# Substitutions in a minibinder against a *Hymenobacter* transferase

The target is a nucleotide-diphospho-sugar transferase domain-containing protein from *Hymenobacter amundsenii*, possibly just one domain of it.

Target sequence: MAGAANKVYLLKIGVLEHAAAYYPGNLLFLDTDTIWRRNPKPLFAHVEVGGFLMHQNEGRLISGNLLSRKICRRLCGQSLRVADRNYNLTPATELFNSGVIAFRSDKAYLLNDIMALAEQLYAAYNKHMMEQLAFSLRFAAEGPITDVPDYLWHY

Starting binder, 85 residues: MNSLAELLEKLGVKPKGKITSKNAKISIVEEESPDPDKIKTIFFIEVDGKVNTLEAELTWKNINAALKVIREAKKKKTPLDVLVN

A model of the two together, with the target as the first chain:
């Protein structure tokens, strides 16, 4: 694995695995540089029915901010293979901010695939945003991602 | 307020454990609660390579207060003190 210095995603995934194993239910993870603006309780209804939450849709890689476009220039056209599924990075790929991650604990099996995606992505482009791209890719392959930008500021 | 333990005690929550950390994480779990305004909140605090946990039922505004304490402790490199059970 190239870029051993970028192992912070191992801690976040490890925390989520622990939470799913020891605190089963509707899980919502948040980064410490966040501030709630609204009561988060209504969000759990979406999680209960199997939905995925992330903080904010940052847009398609081709048309997003400078960082998103840099990701596309480096990675678009590549295909990642994890667990018999191909993940094609395209200009239309959507990137979600990972300051909030919510899912029902019975979906924790997805974390194995997210770990493998993160490892391949960081090897290809050693940027902290590869973690949130890994979550974005895996959740989108499972079902729709709902963002919650009105509920929470990410610092 | 200088520690997570002090904040939780002021909120009426008795912390378990003493922990120092520069990498704290928070997970929230929806559970049925007698108080509909409180959410089970799990703090994951890394100390010297070990992840420690602390549970509390908090309102979302008290979660913001806890996040602020954690951010300030990380900024100042001040230990997060939590009583060890």
């Amino acid at each position: 694995m190239a870029g051993a210095a970028n192992k912070v995603y191992l801690l976040k995934i490890g925390v989520l695995e622990h939470a799913a194993a020891y605190y089963p239910g509707n899980l919502l993870f948040l980064d410490t540089d966040t501030i709630w603006r609204r009561n988060p309780k209504p969000l759990f209804a979406h999680v209960e029915v199997g939905g995925f939450l992330m903080h904010q849709n940052e847009g398609r890689l081709i048309s997003g901010n400078l960082l998103s476009r840099k990701i596309c220039r480096r990675l678009c056209g590549q295909s990642l293979r994890v667990a018999d599924r191909n993940y094609n990075l395209t200009p239309a790929t959507e990137l979600f901010n990972s300051g909030v991650i919510a899912f029902r604990s019975d979906k924790a099996y997805l974390l194995n695939d997210i770990m493998a995606l993160a490892e391949q992505l960081y090897a290809a482009y050693n940027k902290h945003m590869m973690e949130q791209l890994a979550f974005s890719l895996r959740f989108a392959a499972e079902g729709p991602i709902t963002d919650v930008p009105d509920y929470l500021w990410h610092y | 307020m200088n520690s997570l333990a002090e904040l939780l005690e002021k909120l009426g929550v008795k912390p378990k454990g003493k922990i120092t950390s520069k990498n704290a994480k928070i997970s929230i779990v929806e559970e049925e609660s007698p108080d509909p305004d409180k959410i089970k909140t799990i703090f994951f605090i890394e100390v010297d390579g070990k992840v420690n946990t602390l549970e509390a039922e908090l309102t979302w505004k008290n979660i913001n207060a806890a996040l602020k304490v954690i951010r300030e402790a990380k900024k100042k490199k001040t230990p997060l003190d939590v009583l060890v059970n």

The site centres on the target's strand from Asn26 to Leu30, flanked by Val15, Ala19 and Tyr23 on one side and Trp36, Pro40, Lys41 and Phe44 on the other. The binder pairs its second strand with that strand and rests its second helix near the target's Thr32 and Trp36.

All structures and binding outcomes here are computed predictions, not measurements. Each trial alters the running best and is compared with it, and headings name binder residues.

## Trial 1: glutamate in place of Lys38, methionine in place of Ile42

The binder's Lys38 hydrogen-bonds through its backbone to the target's Lys41, while Ile42 lies against the target's Tyr23. What happens when both change?

Result: A large predicted loss. The variant has no reliable docked position, so neither substitution can be singled out.

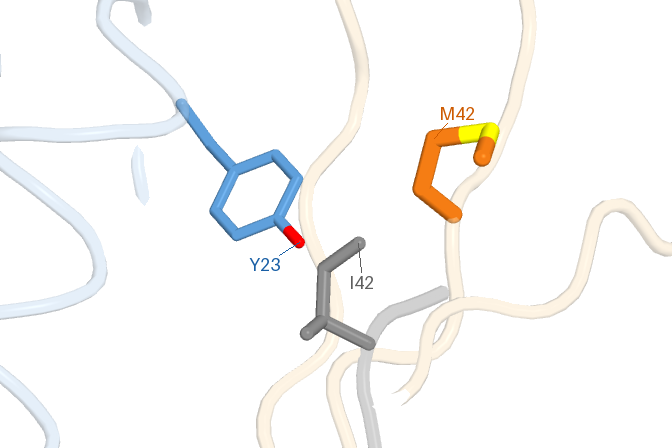
Methionine in place of Ile42 near the target's Tyr23, with the variant overlaid on the earlier pose (old side chain gray, new orange, target blue). Each close-up shows one of several predicted models, with close polar atoms joined by dashes; a bond that most other predictions lack is treated as absent in the text.

## Trial 2: valine in place of Ile39

The binder's Ile39 rests on the target's Pro40 and Lys41. How does a shorter side chain fare?

Result: Predicted binding is essentially unchanged. Valine keeps only the Lys41 contact, suggesting that a smaller nonpolar group suffices. The starting design remains the running best.

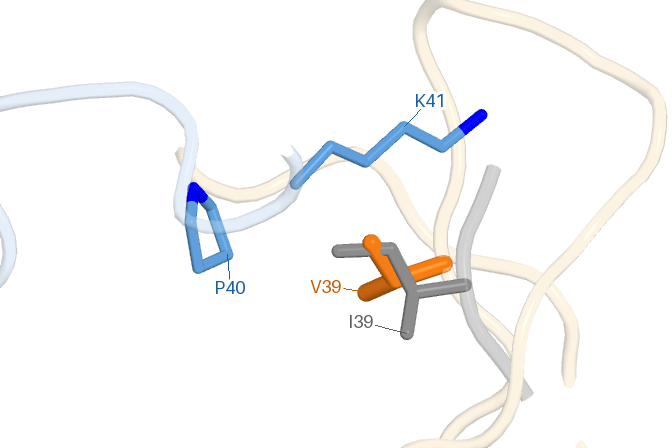
Valine in place of Ile39, with the target's Pro40 and Lys41.

## Trial 3: aspartate in place of Glu30

The binder's Glu30 pairs backbones with the target's Asn26 and touches its Phe44. What does shortening this acid do?

Result: A predicted gain makes this the running best. Aspartate keeps both contacts and adds packing and another hydrogen bond to Asn26, which may outweigh repulsion from the target's nearby Glu48.

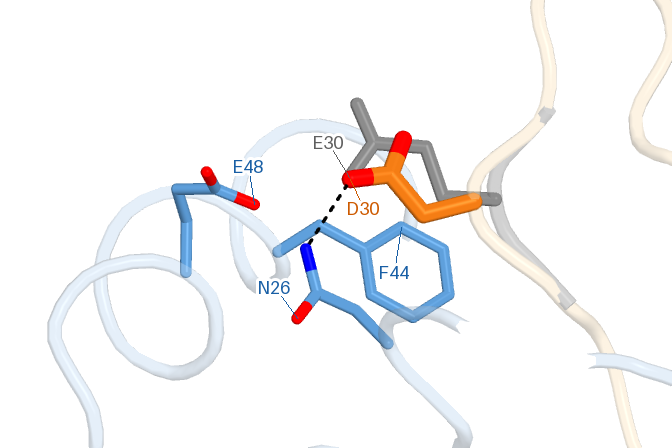
Aspartate in place of Glu30, with the target's Asn26, Phe44 and Glu48.

## Trial 4: leucine in place of Phe44

The binder's own Phe44 covers the target's Val15, His18 and Ala19. Does the ring matter?

Result: The prediction hardly moves, and leucine is not kept. It reaches only Val15, but the binder's Val51 now meets His18, perhaps compensating.

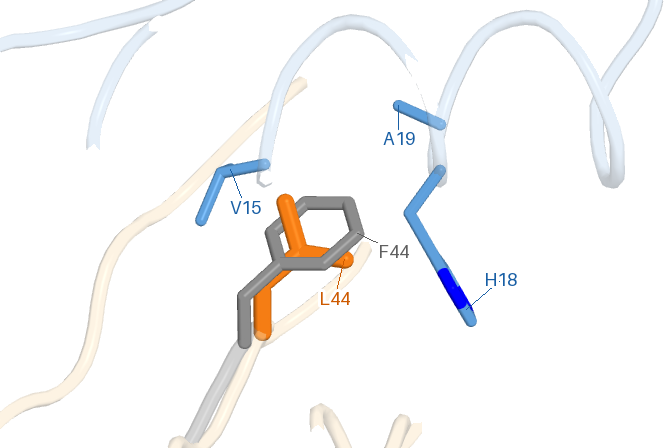
Leucine in place of the binder's Phe44, with the target's Val15, His18 and Ala19.

## Trial 5: methionine in place of Asp30

The binder's Asp30 bonds to the target's Asn26 and sits by its Phe44 and Glu48. How does a long nonpolar side chain compare?

Result: Methionine brings a predicted gain and is carried forward. The strand pairing slides by two residues, so the binder's Met30 pairs with the target's Leu28, and its Ile28 with the target's Leu30. Methionine nestles among the target's Leu28, Trp36, Pro40 and Phe44, a greasy patch that probably suits an uncharged side chain better than an acid.

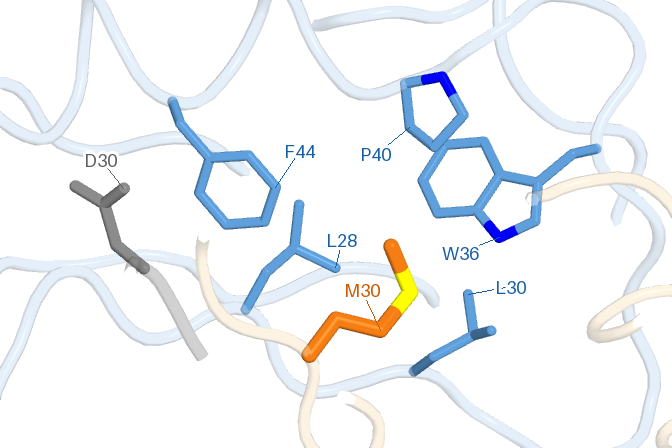
Methionine in place of Asp30 by the target's Leu28, Leu30, Trp36, Pro40 and Phe44, with the old binder overlaid on the new pose.

## Trial 6: lysine in place of Ile39

The binder's Ile39 now leans on the target's Pro40. What does a positive charge do here?

Result: The predicted loss is large. Lysine finds no lasting contact, the binder moves, and its Met30 leaves the target's Trp36. Since valine was tolerated, charge beside this nonpolar patch and the target's Lys41 is a likely cause.

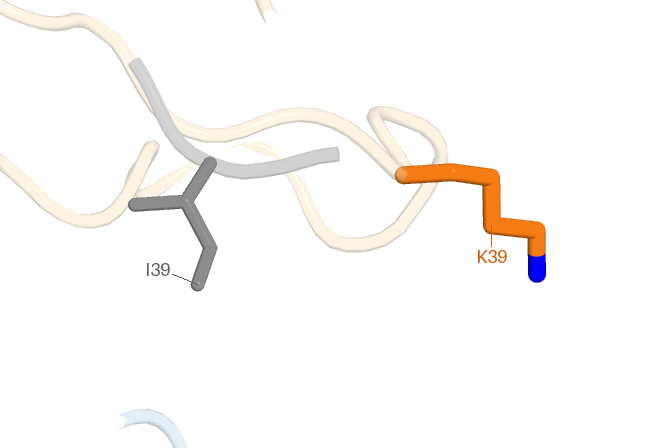
Lysine in place of Ile39, with the old binder overlaid on the new pose and no target residue near enough to draw.

## Trial 7: glutamate in place of Asn2

The binder's Asn2 makes no consistent contact with the target. Does an acid here register?

Result: There is no clear predicted change. Glutamate also stays off the interface and is not retained.

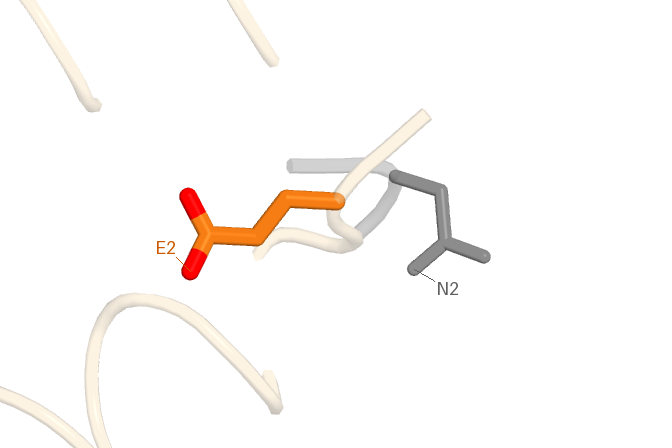
Glutamate in place of Asn2, with no target residue in drawing range.

## Trial 8: alanine in place of Val29, glutamine in place of Glu31, arginine in place of Lys38

The binder's Val29 touches the target's Ala19 and Leu27, Glu31 touches its Tyr23 and Leu27, and Lys38 bonds to its Lys41. How do these substitutions combine?

Result: Predicted binding stays level, and none is kept. Alanine only grazes the target, glutamine adds hydrogen bonds to the backbone of the target's Tyr23, Pro24 and Asn26, and arginine preserves the backbone bond to Lys41. New bonds may offset lost packing.

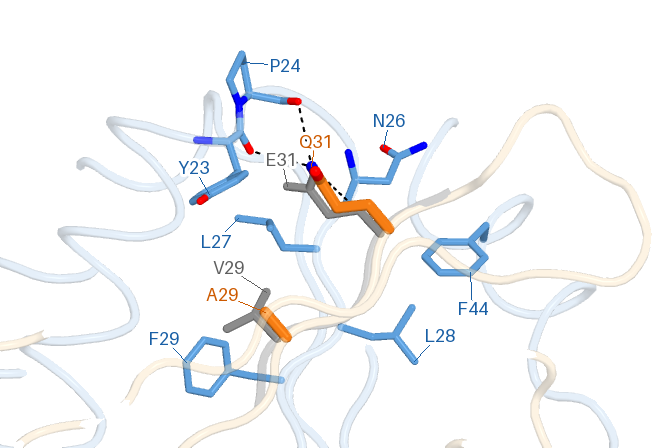
Glutamine in place of Glu31 and alanine in place of Val29, with target residues including Tyr23, Asn26, Leu27 and Phe29.

## Trial 9: valine in place of Thr41, threonine in place of Ala73

Neither binder residue has a steady hold on the target. What follows from changing them?

Result: The pair yields a predicted gain and joins the running best. Neither new residue engages the target, though the binder's Val29 now reaches the target's Phe29. The contacts leave the gain largely unexplained.

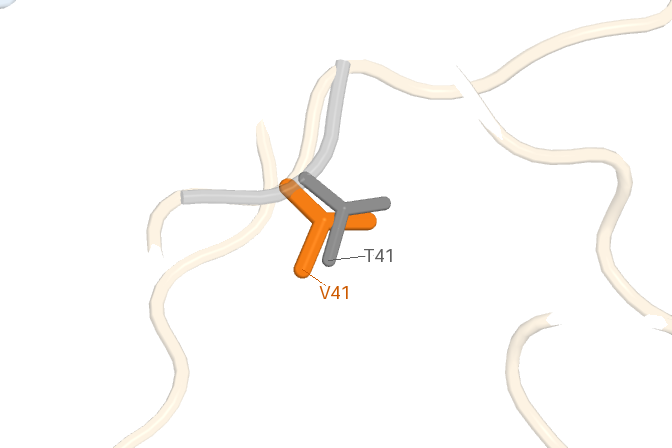
Valine in place of Thr41, with no target residue close enough to show.

## Trial 10: tyrosine in place of Ile63, phenylalanine in place of Arg71

The binder's Ile63 brushes the target's Trp36. Its Arg71 touches the target's Asp33 and hydrogen-bonds to Tyr155 and the Thr34 backbone. How do two aromatic rings fare?

Result: They produce a large predicted loss. Tyrosine meets the target's Leu30 and Trp36, while phenylalanine retains only packing against Tyr155. Losing arginine's hydrogen bonds is a plausible cause, but tyrosine's bulk could contribute.

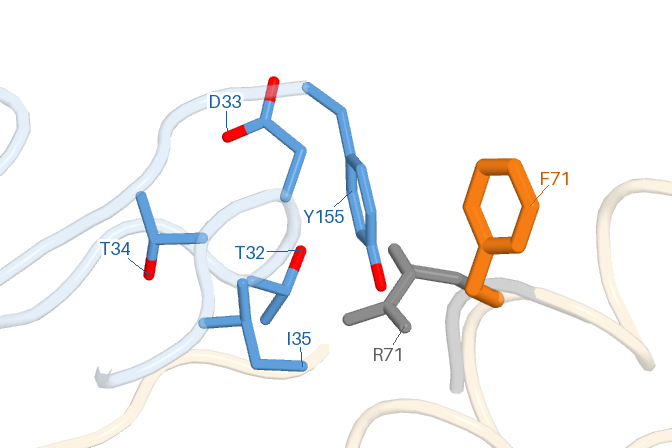
Phenylalanine in place of Arg71, with target residues including Asp33, Thr34 and Tyr155.

## Trial 11: alanine in place of Pro15, serine in place of Glu31, aspartate in place of Glu32

The binder's Pro15 is off the interface, and Glu31 touches the target's Tyr23 and Leu27. Its Glu32 bonds to the target's Asn26, near Phe44 and Glu48. What do smaller residues do?

Result: Neither a predicted gain nor a loss emerges, so the running best stands. Serine bonds to the target's Asn26 backbone, and aspartate forms a salt bridge with its Lys41, apparently an even trade for the old contacts.

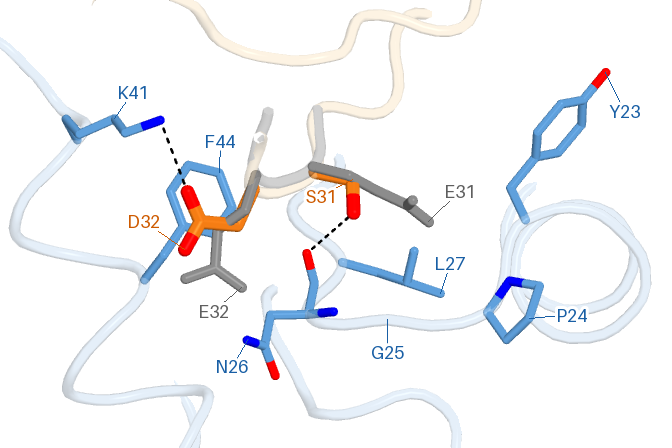
Serine in place of Glu31 and aspartate in place of Glu32, with target residues including Asn26, Lys41 and Phe44.

## Trial 12: alanine in place of Pro15, serine in place of Glu31

What if the binder keeps Glu32, changing only the noncontacting Pro15 and the Glu31 beside the target's Tyr23 and Leu27?

Result: Again the prediction holds steady, and nothing is carried forward. Serine's bond to the target's Asn26 backbone seems to balance the lost packing.

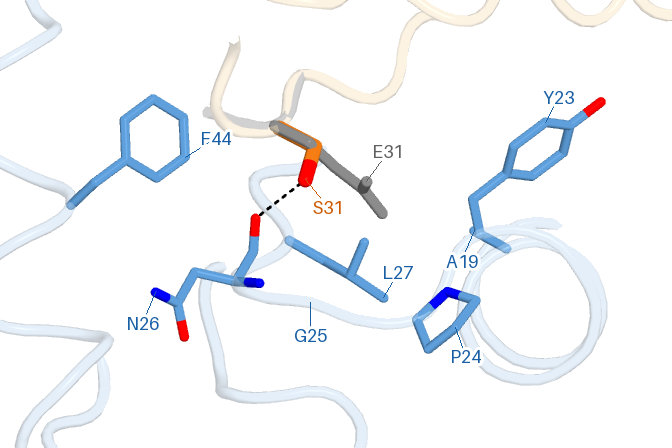
Serine in place of Glu31, with target residues including Tyr23, Asn26 and Leu27.

## Trial 13: tyrosine in place of Ile28, serine in place of Pro36, valine in place of Ile70

The binder's Ile28 pairs with the target's Leu30 and, like Ile70, touches its Thr32. The binder's Pro36 skims the target's Lys41. What do these three substitutions do?

Result: A large predicted loss follows. Tyrosine keeps the pairing and hydrogen-bonds to the target's Thr34 and Trp36, serine's backbone bonds to Lys41, and valine scarcely reaches Thr32. The ring may crowd the paired strands, though its effect is not isolated.

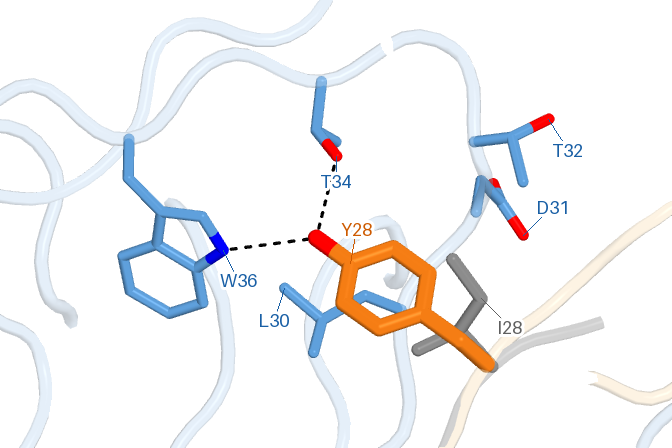
Tyrosine in place of Ile28, with target residues including Leu30, Thr32, Thr34 and Trp36.

## Trial 14: glutamate in place of Pro36

The binder's Pro36 lies at the fringe of the target's Lys41. Does an opposite charge make a difference?

Result: Predicted binding is much the same. Glutamate makes equally faint contact, forms no salt bridge and is not kept.

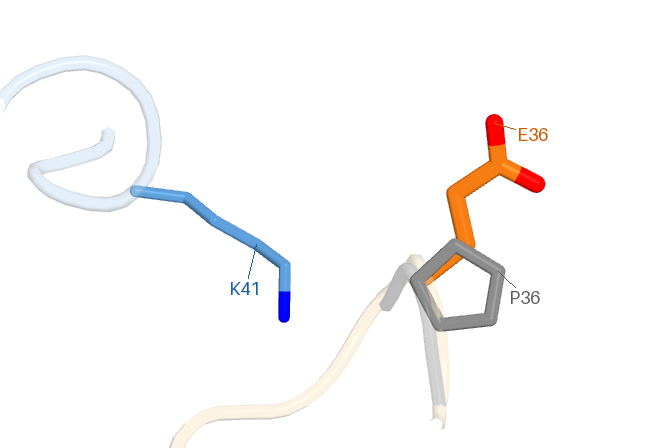
Glutamate in place of Pro36, with the target's Lys41.

## Trial 15: alanine in place of Pro15, arginine in place of Lys18, threonine in place of Glu31

Of these binder residues, only Glu31 steadily contacts the target, at Tyr23 and Leu27. How does this combination fare?

Result: With a predicted gain, it becomes the running best. Threonine bonds to the target's Asn26 backbone, and the binder's Glu55 and Lys74 gain hydrogen bonds to the target's Tyr23 and Thr32, respectively. Serine made the same Asn26 bond without benefit, so threonine's preference for strands or an indirect effect of arginine may be responsible.

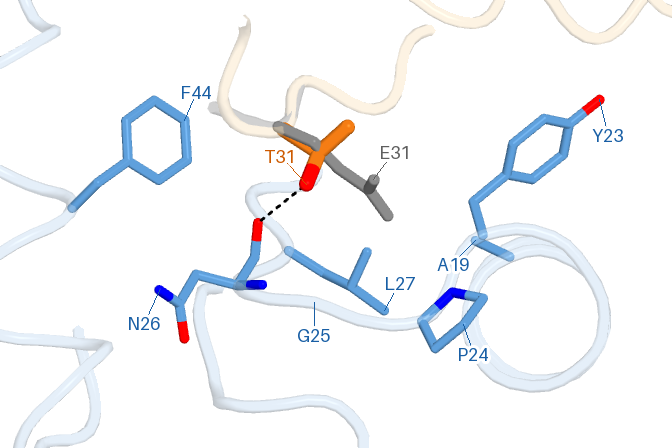
Threonine in place of Glu31, with target residues including Tyr23, Asn26 and Leu27.

## Trial 16: glutamine in place of Met30

The binder's Met30 sits among the target's Leu28, Trp36, Pro40 and Phe44. How does a polar side chain of similar length compare?

Result: The two are predicted to bind about equally, and methionine stays. Glutamine loses Pro40 and Phe44 but hydrogen-bonds to Trp36, suggesting that length and lack of charge matter more than being strictly nonpolar.

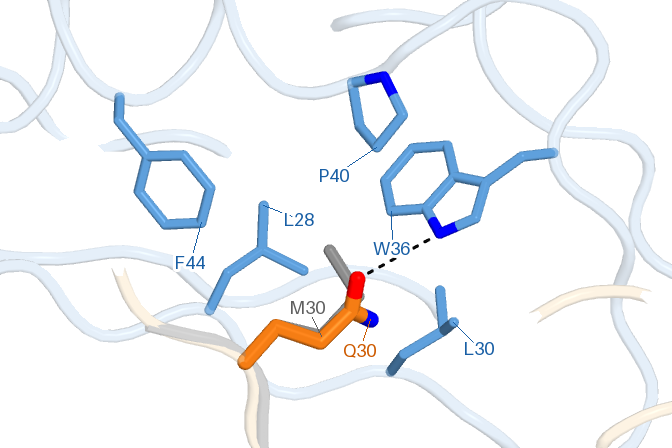
Glutamine in place of Met30, with the target's Leu28, Leu30, Trp36, Pro40 and Phe44.

## Trial 17: histidine in place of Ile28, leucine in place of Ile42

The binder's Ile28 pairs with the target's Leu30 and touches its Thr32, while Ile42 meets its Tyr23. What happens without these isoleucines?

Result: The outcome is a predicted loss. Both replacements keep their packing, but histidine loses the backbone bond to Leu30. Weaker strand pairing may be the cause, though leucine could share responsibility.

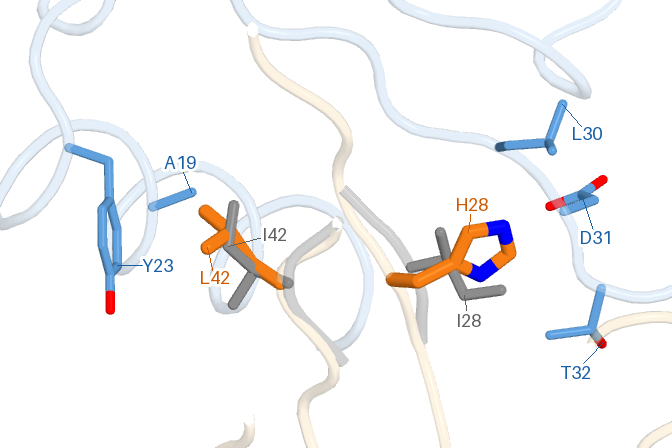
Histidine in place of Ile28 and leucine in place of Ile42, with target residues including Tyr23, Leu30 and Thr32.

## Trial 18: aspartate in place of Ser33, aspartate in place of Ile39, proline in place of Glu46

The binder's Ser33 bonds through its backbone to the target's Lys41, Ile39 covers the target's Pro40, Lys41 and Phe44, and Glu46 grazes its Leu11. What do two acids and a proline do?

Result: They bring a large predicted loss. The aspartates barely reach the target, proline has no stable contact, and the binder's Thr31 loses its bond to the target's Asn26. Charge at position 39 may again be costly, but proline could also distort its strand.

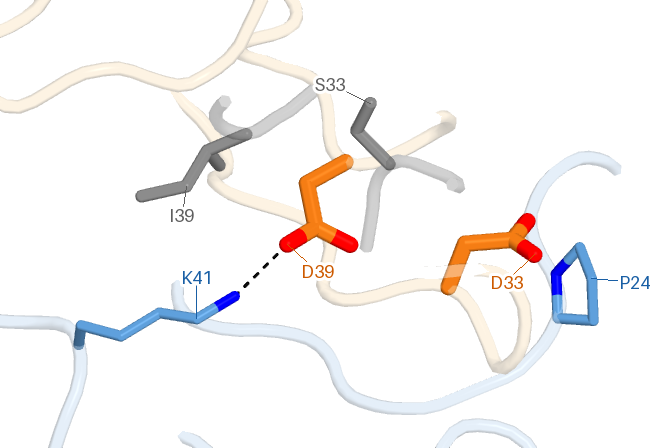
Aspartates in place of Ile39 and Ser33 near the target's Pro24 and Lys41, with the old binder overlaid on the new pose.

## The final design

The best overall comes from trial 15, with a confidently modelled interface and a large predicted gain over the start. It carries Ala15, Arg18, Met30, Thr31, Val41 and Thr73.

Final sequence: MNSLAELLEKLGVKAKGRITSKNAKISIVMTESPDPDKIKVIFFIEVDGKVNTLEAELTWKNINAALKVIRETKKKKTPLDVLVN

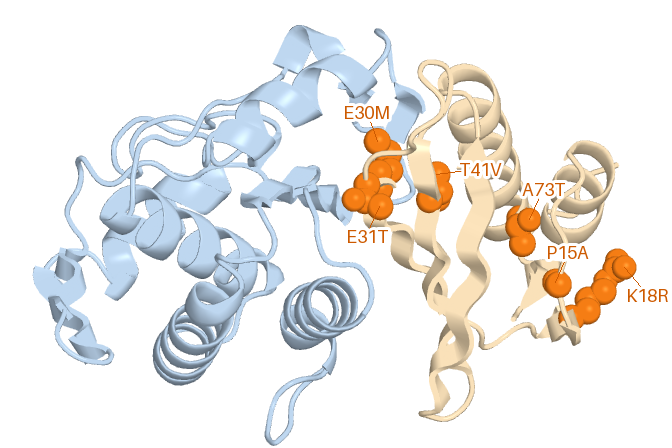
The final complex, with the target pale blue, the binder pale orange and side chains that differ from the start as orange spheres.

## What this target wants from a binder

The predictions favor a binder strand paired with the target's Leu28 and Leu30. On that strand, they favor isoleucine at position 28, a long uncharged side chain at 30 facing the target's Trp36, and a hydrogen-bonding residue such as threonine at 31.

Around the strand, they favor a branched nonpolar residue at binder position 39 and nonpolar cover for the target's Tyr23 and Val15 from positions 42 and 44. On the helix, the binder's Arg71 supplies hydrogen bonds to the target's Thr34 and Tyr155. Its Trp60, Asn64 and Leu67 also carry the modelled interface but were never varied.

The predictions argue against lysine at binder position 39. Less certainly, because these came with other substitutions, they argue against aspartate at 39, rings at 28, and losing either Arg71 or Ile42. Added hydrogen bonds or salt bridges do not by themselves ensure a predicted gain.